The starting design was a 63-residue minibinder that laid two helices against a largely helical, hydrophobic surface of a nitroreductase from Actinomycetes.

Target: MNPLRPVAVRIGALPWLPRYSQPIIAVDKTIQRATRGKVTLLAIAGLPSLVLTVKGRKSGVPRSTPLLCVPHDGGWLVVGSNWGHPKAPSWAINLRAADQAQVLYDGHEHAVSVRIAEGDERARLWQVLLQTWPNYALYAKRTDRVLPVFVLTSLES

Starting design: QESEERRELGKEIVVRAAFVFLRSVKKNGSKDERREAIAIFKDLFDIFGDDAAIEILEEFDEQ

In silico complex, binder last:
């Protein structure tokens, strides 16, 4: 068990975190690009992560965001939680509008299809997600917005 | 050997990222936010055994 995981959970629970974490996110993006996704701040805490690249809905410009992920069934789960703030994160808005995206995971790039889990599937996957990042339960309580669970499936076989 | 190098690089990255974050909280945050952040990172640096980072953190707290 990675002793840094409890610290990461404490940091991730801070309701004021998003206001002060942008430089850390920028540093993490730089490290992930330089190492082709092999080194991430979340990986140091023993948490799986990926870099999601998805086109901006309005601009068409690809945008890359480091995200906590949960590997699942040969693909990945990500949650558009924005730490429970009422506004969805930009990447989630863009991903909801996209048929495809790119994932950099463990140094390898994958083209992925995108869907949102609903109903009983969402309920089951939510429990899987909470095993990796219990803060999702906290984020869900902070907002009336239903937090989207994105299922990312590799398009290559 | 390779595992130790990744561990040391990861530690350095985390410490640097922590102080970037702390400087932003000190500049723009409440006293309670600063105190909470400092407590969490003190625990983190204790895990690393990084006495230099702890000393810098304590000086940061005194300002």
């Amino acid at each position: 068990m990675n002793p840094l995981r409890p610290v990461a959970v404490r940091i991730g629970a801070l309701p004021w975190l998003p206001r002060y974490s942008q430089p850390i996110i920028a540093v993490d993006k730089t490290i992930q690009r330089a190492t082709r996704g092999k080194v991430t701040l979340l990986a140091i805490a023993g948490l799986p992560s990926l870099v999601l690249t998805v086109k901006g809905r309005k601009s068409g410009v690809p945008r890359s965001t480091p995200l906590l992920c949960v590997p699942h069934d040969g693909g990945w789960l990500v949650v558009g939680s924005n730490w429970g703030h009422p506004k969805a994160p930009s990447w989630a808005i863009n991903l909801r509008a996209a048929d495809q995206a790119q994932v950099l995971y463990d140094g390898h790039e994958h083209a992925v299809s995108v869907r949102i889990a609903e109903g009983d599937e969402r309920a089951r996957l939510w429990q899987v997600l909470l095993q990796t990042w219990p803060n999702y339960a906290l984020y869900a309580k902070r907002t009336d917005r239903v937090l989207p669970v994105f299922v990312l499936t590799s398009l290559e076989s | 050997q390779e595992s130790e190098e990744r561990r040391e690089l990861g530690k350095e990255i985390v410490v640097r990222a922590a102080f970037v974050f702390l400087r932003s909280v000190k500049k723009n945050g409440s006293k309670d936010e600063r105190r909470e952040a400092i407590a969490i990172f003190k625990d983190l640096f204790d895990i690393f055994g990084d006495d230099a980072a702890i000393e810098i953190l304590e000086e940061f707290d005194e300002q």

The structures, and the effect of every sequence change, were inferred from computer predictions rather than measured. On the binder's first helix, Phe21 sat among the target's Trp16, Leu17, Tyr20, Ser21 and Ile24. The second helix ran along the target from Pro3 to Tyr20, its Glu33 and Asp43 forming salt bridges with target Arg19 and Arg10, respectively. All mutations were in the binder, and each variant was compared with the working design, the best up to that point.

## Variant 1

The first variant combined p.Ile13Val, p.Ile40Asp and p.Phe41Ala. Ile13 had grazed target Ile31 and Leu41, Ile40 had rested on target Arg10, Ile11 and Leu14, and Phe41 on target Ile11. Binding was predicted to weaken, and the starting design was kept. The variant could not be placed reliably, perhaps because a charge and a cavity had replaced nonpolar cover around target Ile11.

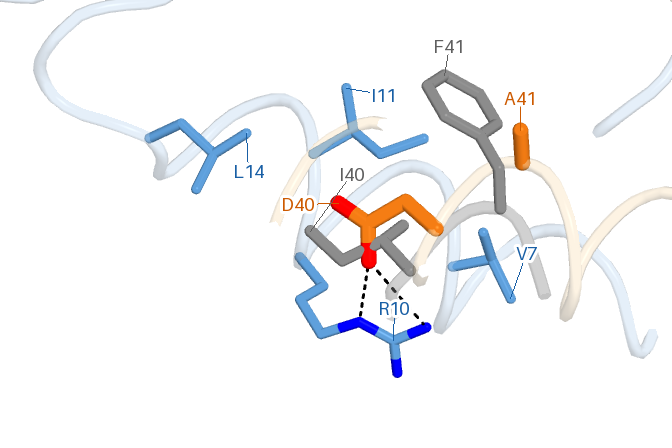
p.Ile40Asp and p.Phe41Ala near target Arg10, Ile11 and Leu14, with old side chains gray, new ones orange and target residues blue. In every panel, a dashed line is a polar contact in that particular model; the discussion ignores those that don't recur across predictions.

## Variant 2

p.Ile13Gln again altered a marginal contact. It came with p.Val25Tyr, where valine met target Trp16 and Tyr20, and p.Glu33Asp, where glutamate touched Trp16, paired with Arg19 and hydrogen-bonded to Tyr20 of the target. This was a poorer predicted binder and was discarded. Its position was uncertain; tyrosine may have crowded the aromatic rings, or aspartate fallen short of its partners.

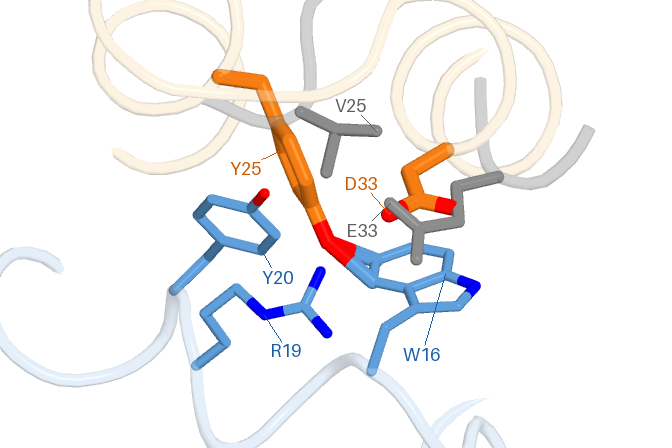
p.Glu33Asp and p.Val25Tyr beside target Trp16, Arg19 and Tyr20.

## Variant 3

The single mutation p.Ala17Lys replaced a residue in faint contact with target Ile24 and Leu41. It was expected to reduce affinity and was dropped. No dependable complex emerged, suggesting that this hydrophobic space could not accommodate a long, charged side chain.

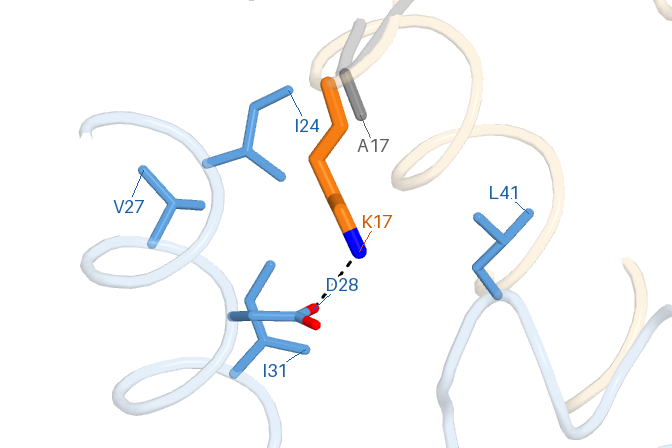
p.Ala17Lys among target Ile24, Val27, Asp28, Ile31 and Leu41.

## Variant 4

p.Val25Tyr returned alongside p.Ile47Phe and p.Phe48Val. Val25 had lain against target Trp16 and Tyr20, Ile47 against target Pro3 and Leu4, and Phe48 against that same leucine. The set was predicted to weaken binding greatly and was rejected. The binding mode was unresolved, but since all three positions remained largely nonpolar, shape was the likelier problem.

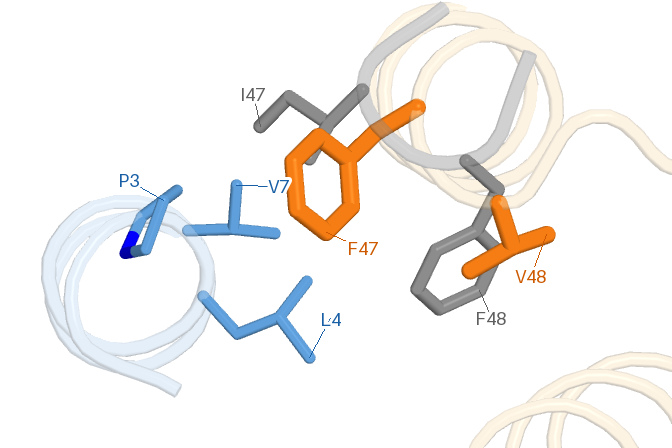
p.Ile47Phe and p.Phe48Val near target Pro3, Leu4 and Val7.

## Variant 5

Ala39, which only brushed target Arg10, was changed by p.Ala39Arg. Predicted affinity stayed about the same, so the working design stood. The arginine made equally little contact, and probably had room to point into solvent, away from the like charge.

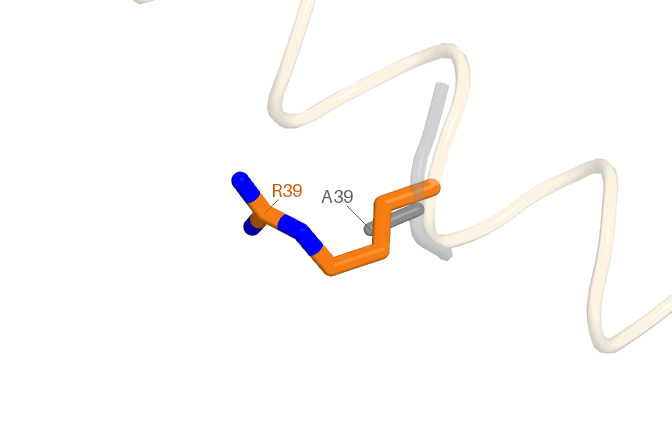
p.Ala39Arg, with no target residue close enough to be drawn.

## Variant 6

p.Phe21Asp, p.Glu33Val and p.Ile40Ala altered, respectively, the ring nestled between target Trp16 and Ile24, the partner of target Arg19, and the side chain covering target Ile11 and Leu14. The result was a far poorer predicted binder, and it was abandoned. No credible arrangement was found. Burying a charge, removing a salt bridge and shrinking a hydrophobic contact could each have contributed.

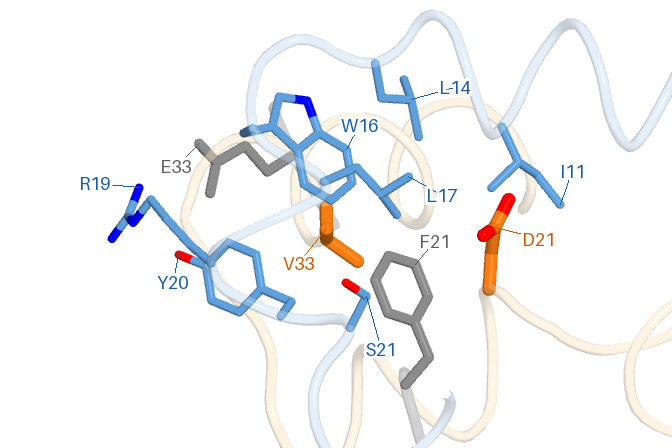
p.Phe21Asp and p.Glu33Val, laid onto the earlier design's pose, near target Trp16, Leu17, Arg19 and Tyr20.

## Variant 7

Here p.Ile13Val was tested alone, trimming the residue that skimmed target Ile31 and Leu41. It was expected neither to help nor to hurt and was not adopted. Valine settled against target Ile31, apparently an adequate substitute. This pointed to the mutations at binder positions 40 and 41 as the source of the loss in variant 1.

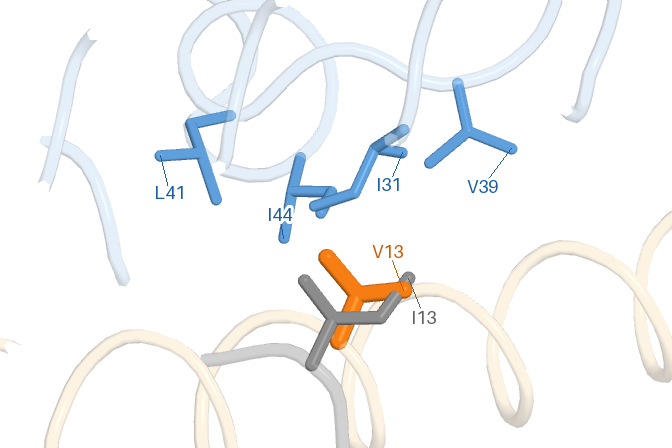
p.Ile13Val near target Ile31, Val39, Leu41 and Ile44.

## Variant 8

p.Asn28Ile replaced a residue that touched target Tyr20 and shared a backbone hydrogen bond with it. p.Glu33Asp and p.Asp43Glu shortened the partner of target Arg19 and lengthened that of target Arg10. Together they were expected to hurt binding, and none was retained. The model gave no trustworthy placement. Because both charges were preserved, side-chain reach may have mattered, although the isoleucine could also have been responsible.

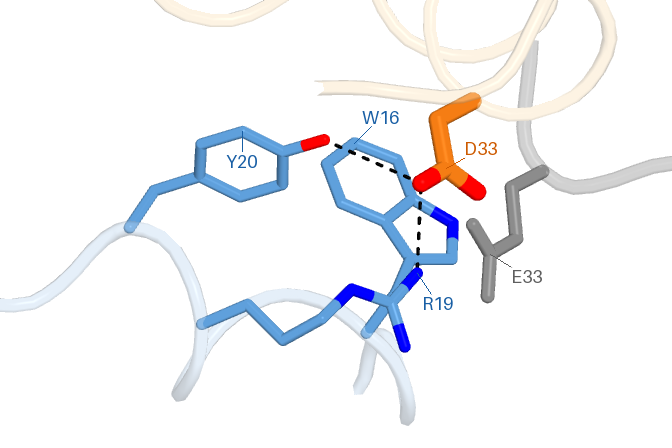
p.Glu33Asp beside target Trp16, Arg19 and Tyr20.

## Variant 9

This variant joined p.Ile13Thr, at the light contact with target Ile31 and Leu41, to p.Phe21Met, in the hollow by target Trp16 and Tyr20, and p.Glu36Lys. Glu36 had leaned on target Leu14 and hydrogen-bonded to target Trp16. Expected affinity fell sharply, leaving the working design unchanged. Contacts could not be assigned, but methionine lacks a broad ring face, and lysine cannot accept a hydrogen bond from tryptophan.

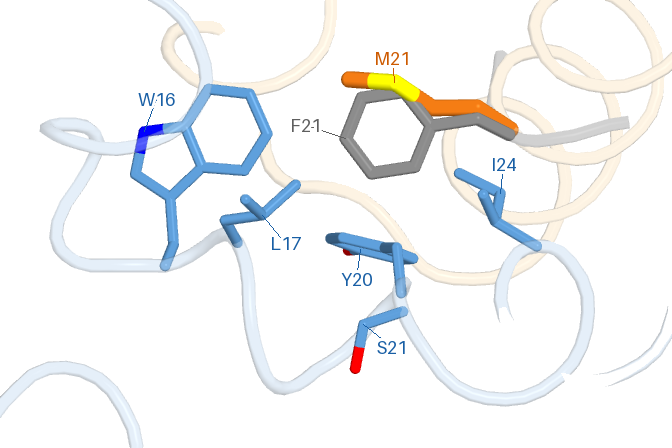
p.Phe21Met among target Trp16, Leu17, Tyr20, Ser21 and Ile24.

## Variant 10

p.Ala37Asn enlarged a residue that just reached target Trp16. This mutation alone was predicted to weaken binding severely and was set aside. No well-defined complex formed in the model. The alanine's sparse contact did not account for so large a loss; asparagine may have crowded the tryptophan or destabilized the binder's helix.

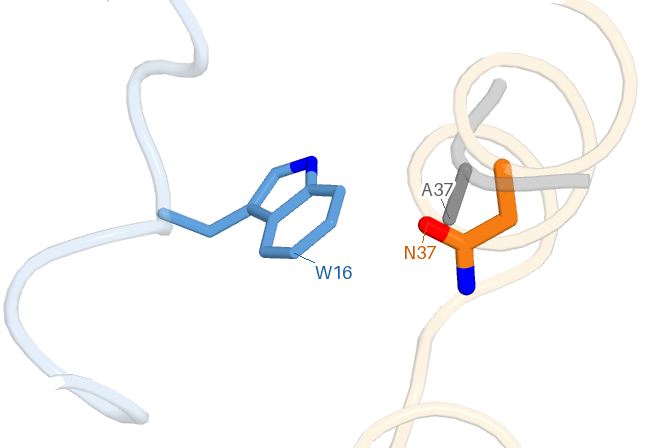
p.Ala37Asn next to target Trp16.

## Variant 11

Gly10, on the first helix, scarcely met target Ile44 before p.Gly10Tyr gave it a side chain. The mutation was predicted to strengthen binding, and this variant became the working design. The new ring lay against target Ile44, probably covering hydrophobic surface that glycine had left bare. Replacing glycine may also have steadied the helix.

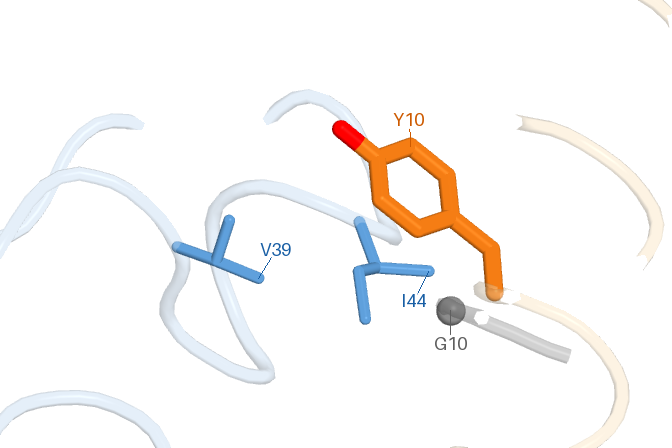
p.Gly10Tyr near target Val39 and Ile44.

## Variant 12

p.Gln1Ser, p.Val20Tyr and p.Phe41His came next. In the working design, Gln1 had no lasting target contact, Val20 met target Val27, and Phe41 only grazed target Ile11. The combination was a poorer predicted binder and went no further. All three replacements kept essentially the same contacts, which left the loss unexplained. One possibility was that the more polar histidine disturbed packing between the binder's helices.

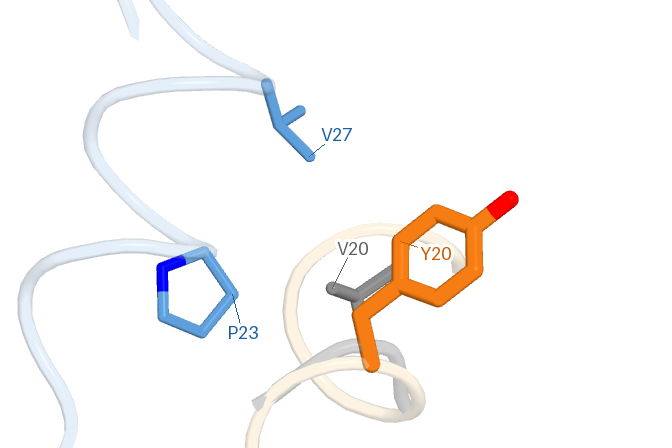
p.Val20Tyr near target Pro23 and Val27.

## Variant 13

p.Ser24Tyr enlarged a residue at the fringe of target Tyr20 and Pro23. p.Glu33Pro and p.Glu36Leu removed both glutamates flanking target Trp16, which had made polar bonds to the target's Arg19, Tyr20 and Trp16. A large reduction in affinity was expected, and the variant was discarded. Its placement was unreliable. Neither proline nor leucine could restore those bonds, and proline may also have distorted the second helix.

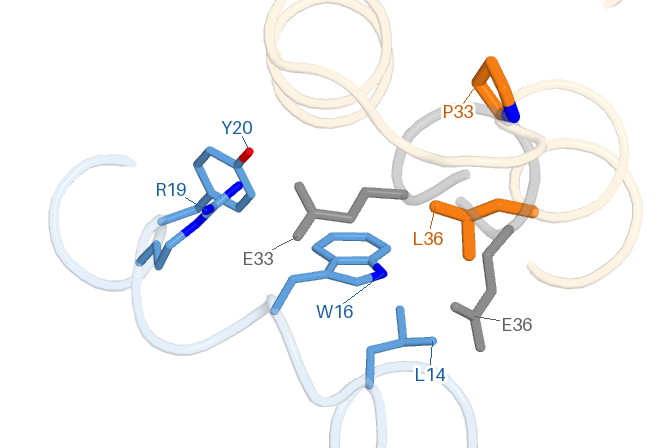
p.Glu36Leu and p.Glu33Pro near target Leu14, Trp16, Arg19 and Tyr20.

## Variant 14

p.Tyr10Phe, p.Val20Tyr and p.Ser24Leu all fell on the first helix. Tyr10 had rested on target Ile44 and Val20 on target Val27, while Ser24 had hardly reached target Tyr20 and Pro23. The trio was expected to enhance affinity and was carried forward. Phe10 now touched target Val39 as well as Ile44, binder Tyr20 stayed on target Val27, and Leu24 fitted against target Tyr20 and Pro23. Wider nonpolar contact plausibly outweighed the loss of Glu33's hydrogen bond to target Tyr20, though no single mutation could be credited.

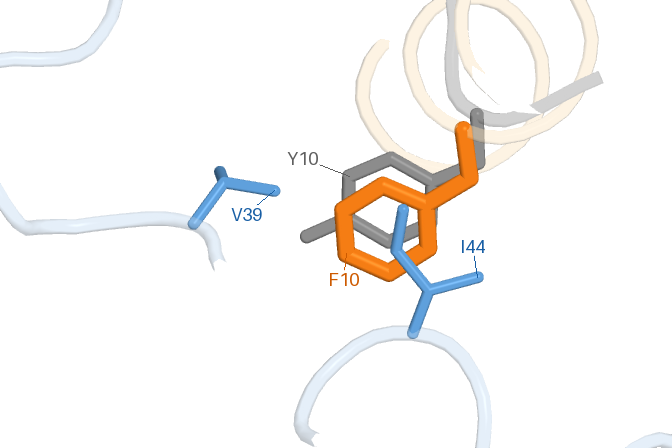
p.Tyr10Phe near target Val39 and Ile44.

## Variant 15

p.Leu24Val, p.Val25Ala and p.Glu36Asp each shortened a side chain. Leu24 had covered target Tyr20 and Pro23, Val25 target Trp16 and Tyr20, and Glu36 had touched target Leu14 while hydrogen-bonding to Trp16. Predicted binding was much weaker, so the longer residues stayed. The complex was poorly defined, perhaps because the binder had withdrawn from both target aromatic rings at once.

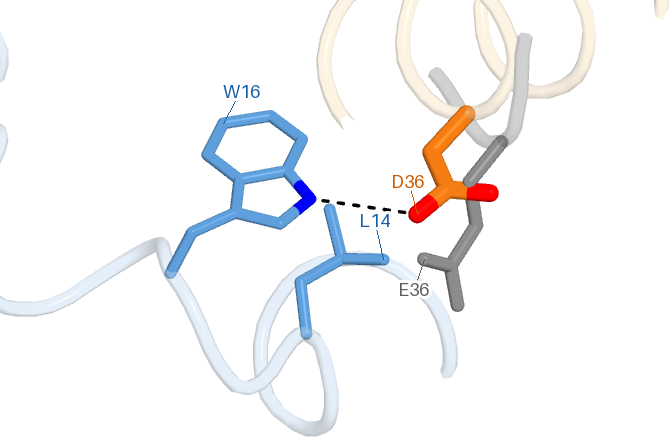
p.Glu36Asp beside target Leu14 and Trp16.

## Variant 16

p.Gln1Ser and p.Lys11Arg changed residues with no persistent target contact, and p.Ala39Asp changed one that brushed target Arg10. This better predicted binder became the working design. Ser1 and Arg11 still made no regular contact and Asp39 remained marginal, so the contacts did not explain the gain. Attraction between Asp39 and target Arg10 was conceivable, but no salt bridge appeared, and the opposite charge had made little difference in variant 5.

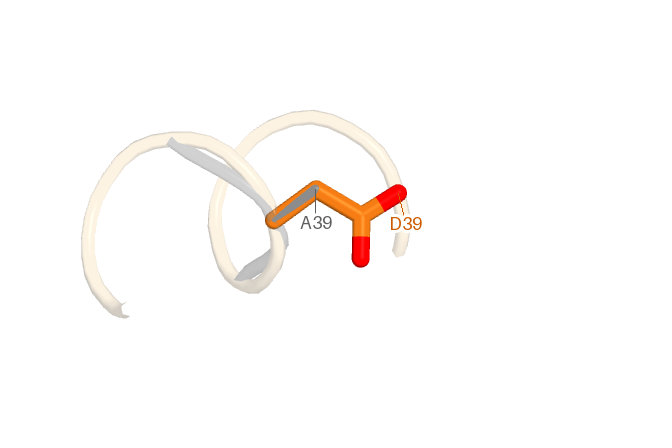
p.Ala39Asp, with no target residue near enough to be shown.

## The resulting interface

Variant 16 was the best design overall, a far better predicted binder than the start, with a confidently modelled interface. It differed from the start by p.Gln1Ser, p.Gly10Phe, p.Lys11Arg, p.Val20Tyr, p.Ser24Leu and p.Ala39Asp.

Final design: SESEERRELFREIVVRAAFYFLRLVKKNGSKDERREAIDIFKDLFDIFGDDAAIEILEEFDEQ

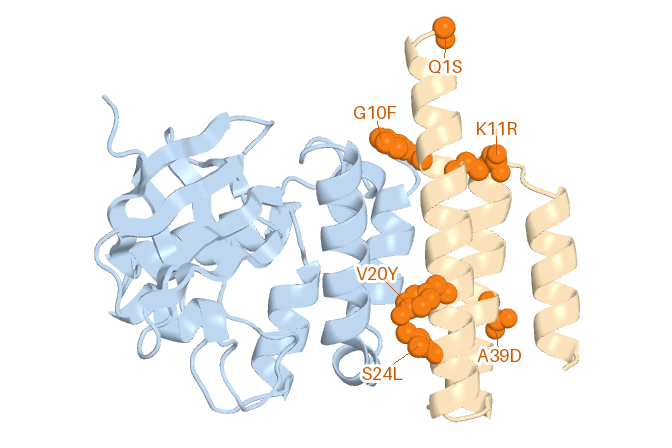
The final complex, with the target pale blue, the binder pale orange and side chains that differ from the start as orange spheres.

The predictions favored broad hydrophobic cover of this target. Binder Phe21, Leu24 and Val25 surrounded the patch centered on target Trp16 and Tyr20, while Ile40, Leu44, Ile47 and Phe48 followed the target from Leu14 back to Pro3. An aromatic ring at binder position 10, facing target Ile44, was the only gain isolated to one mutation. Nearby, position 13 accepted isoleucine or valine.

At the polar margins, the favored designs kept Glu33 for target Arg19, Glu36 for target Trp16 and Asp43 for target Arg10. Changing their length or chemistry accompanied predicted losses, though always alongside other mutations. Position 39 tolerated either charge.

The predictions argued against lysine at binder position 17 and asparagine at 37, where alanine was preferred despite making little contact. Less directly, they disfavored shrinking the central hydrophobic side chains or making them polar, altering Phe41, and putting a bulky tyrosine at position 25.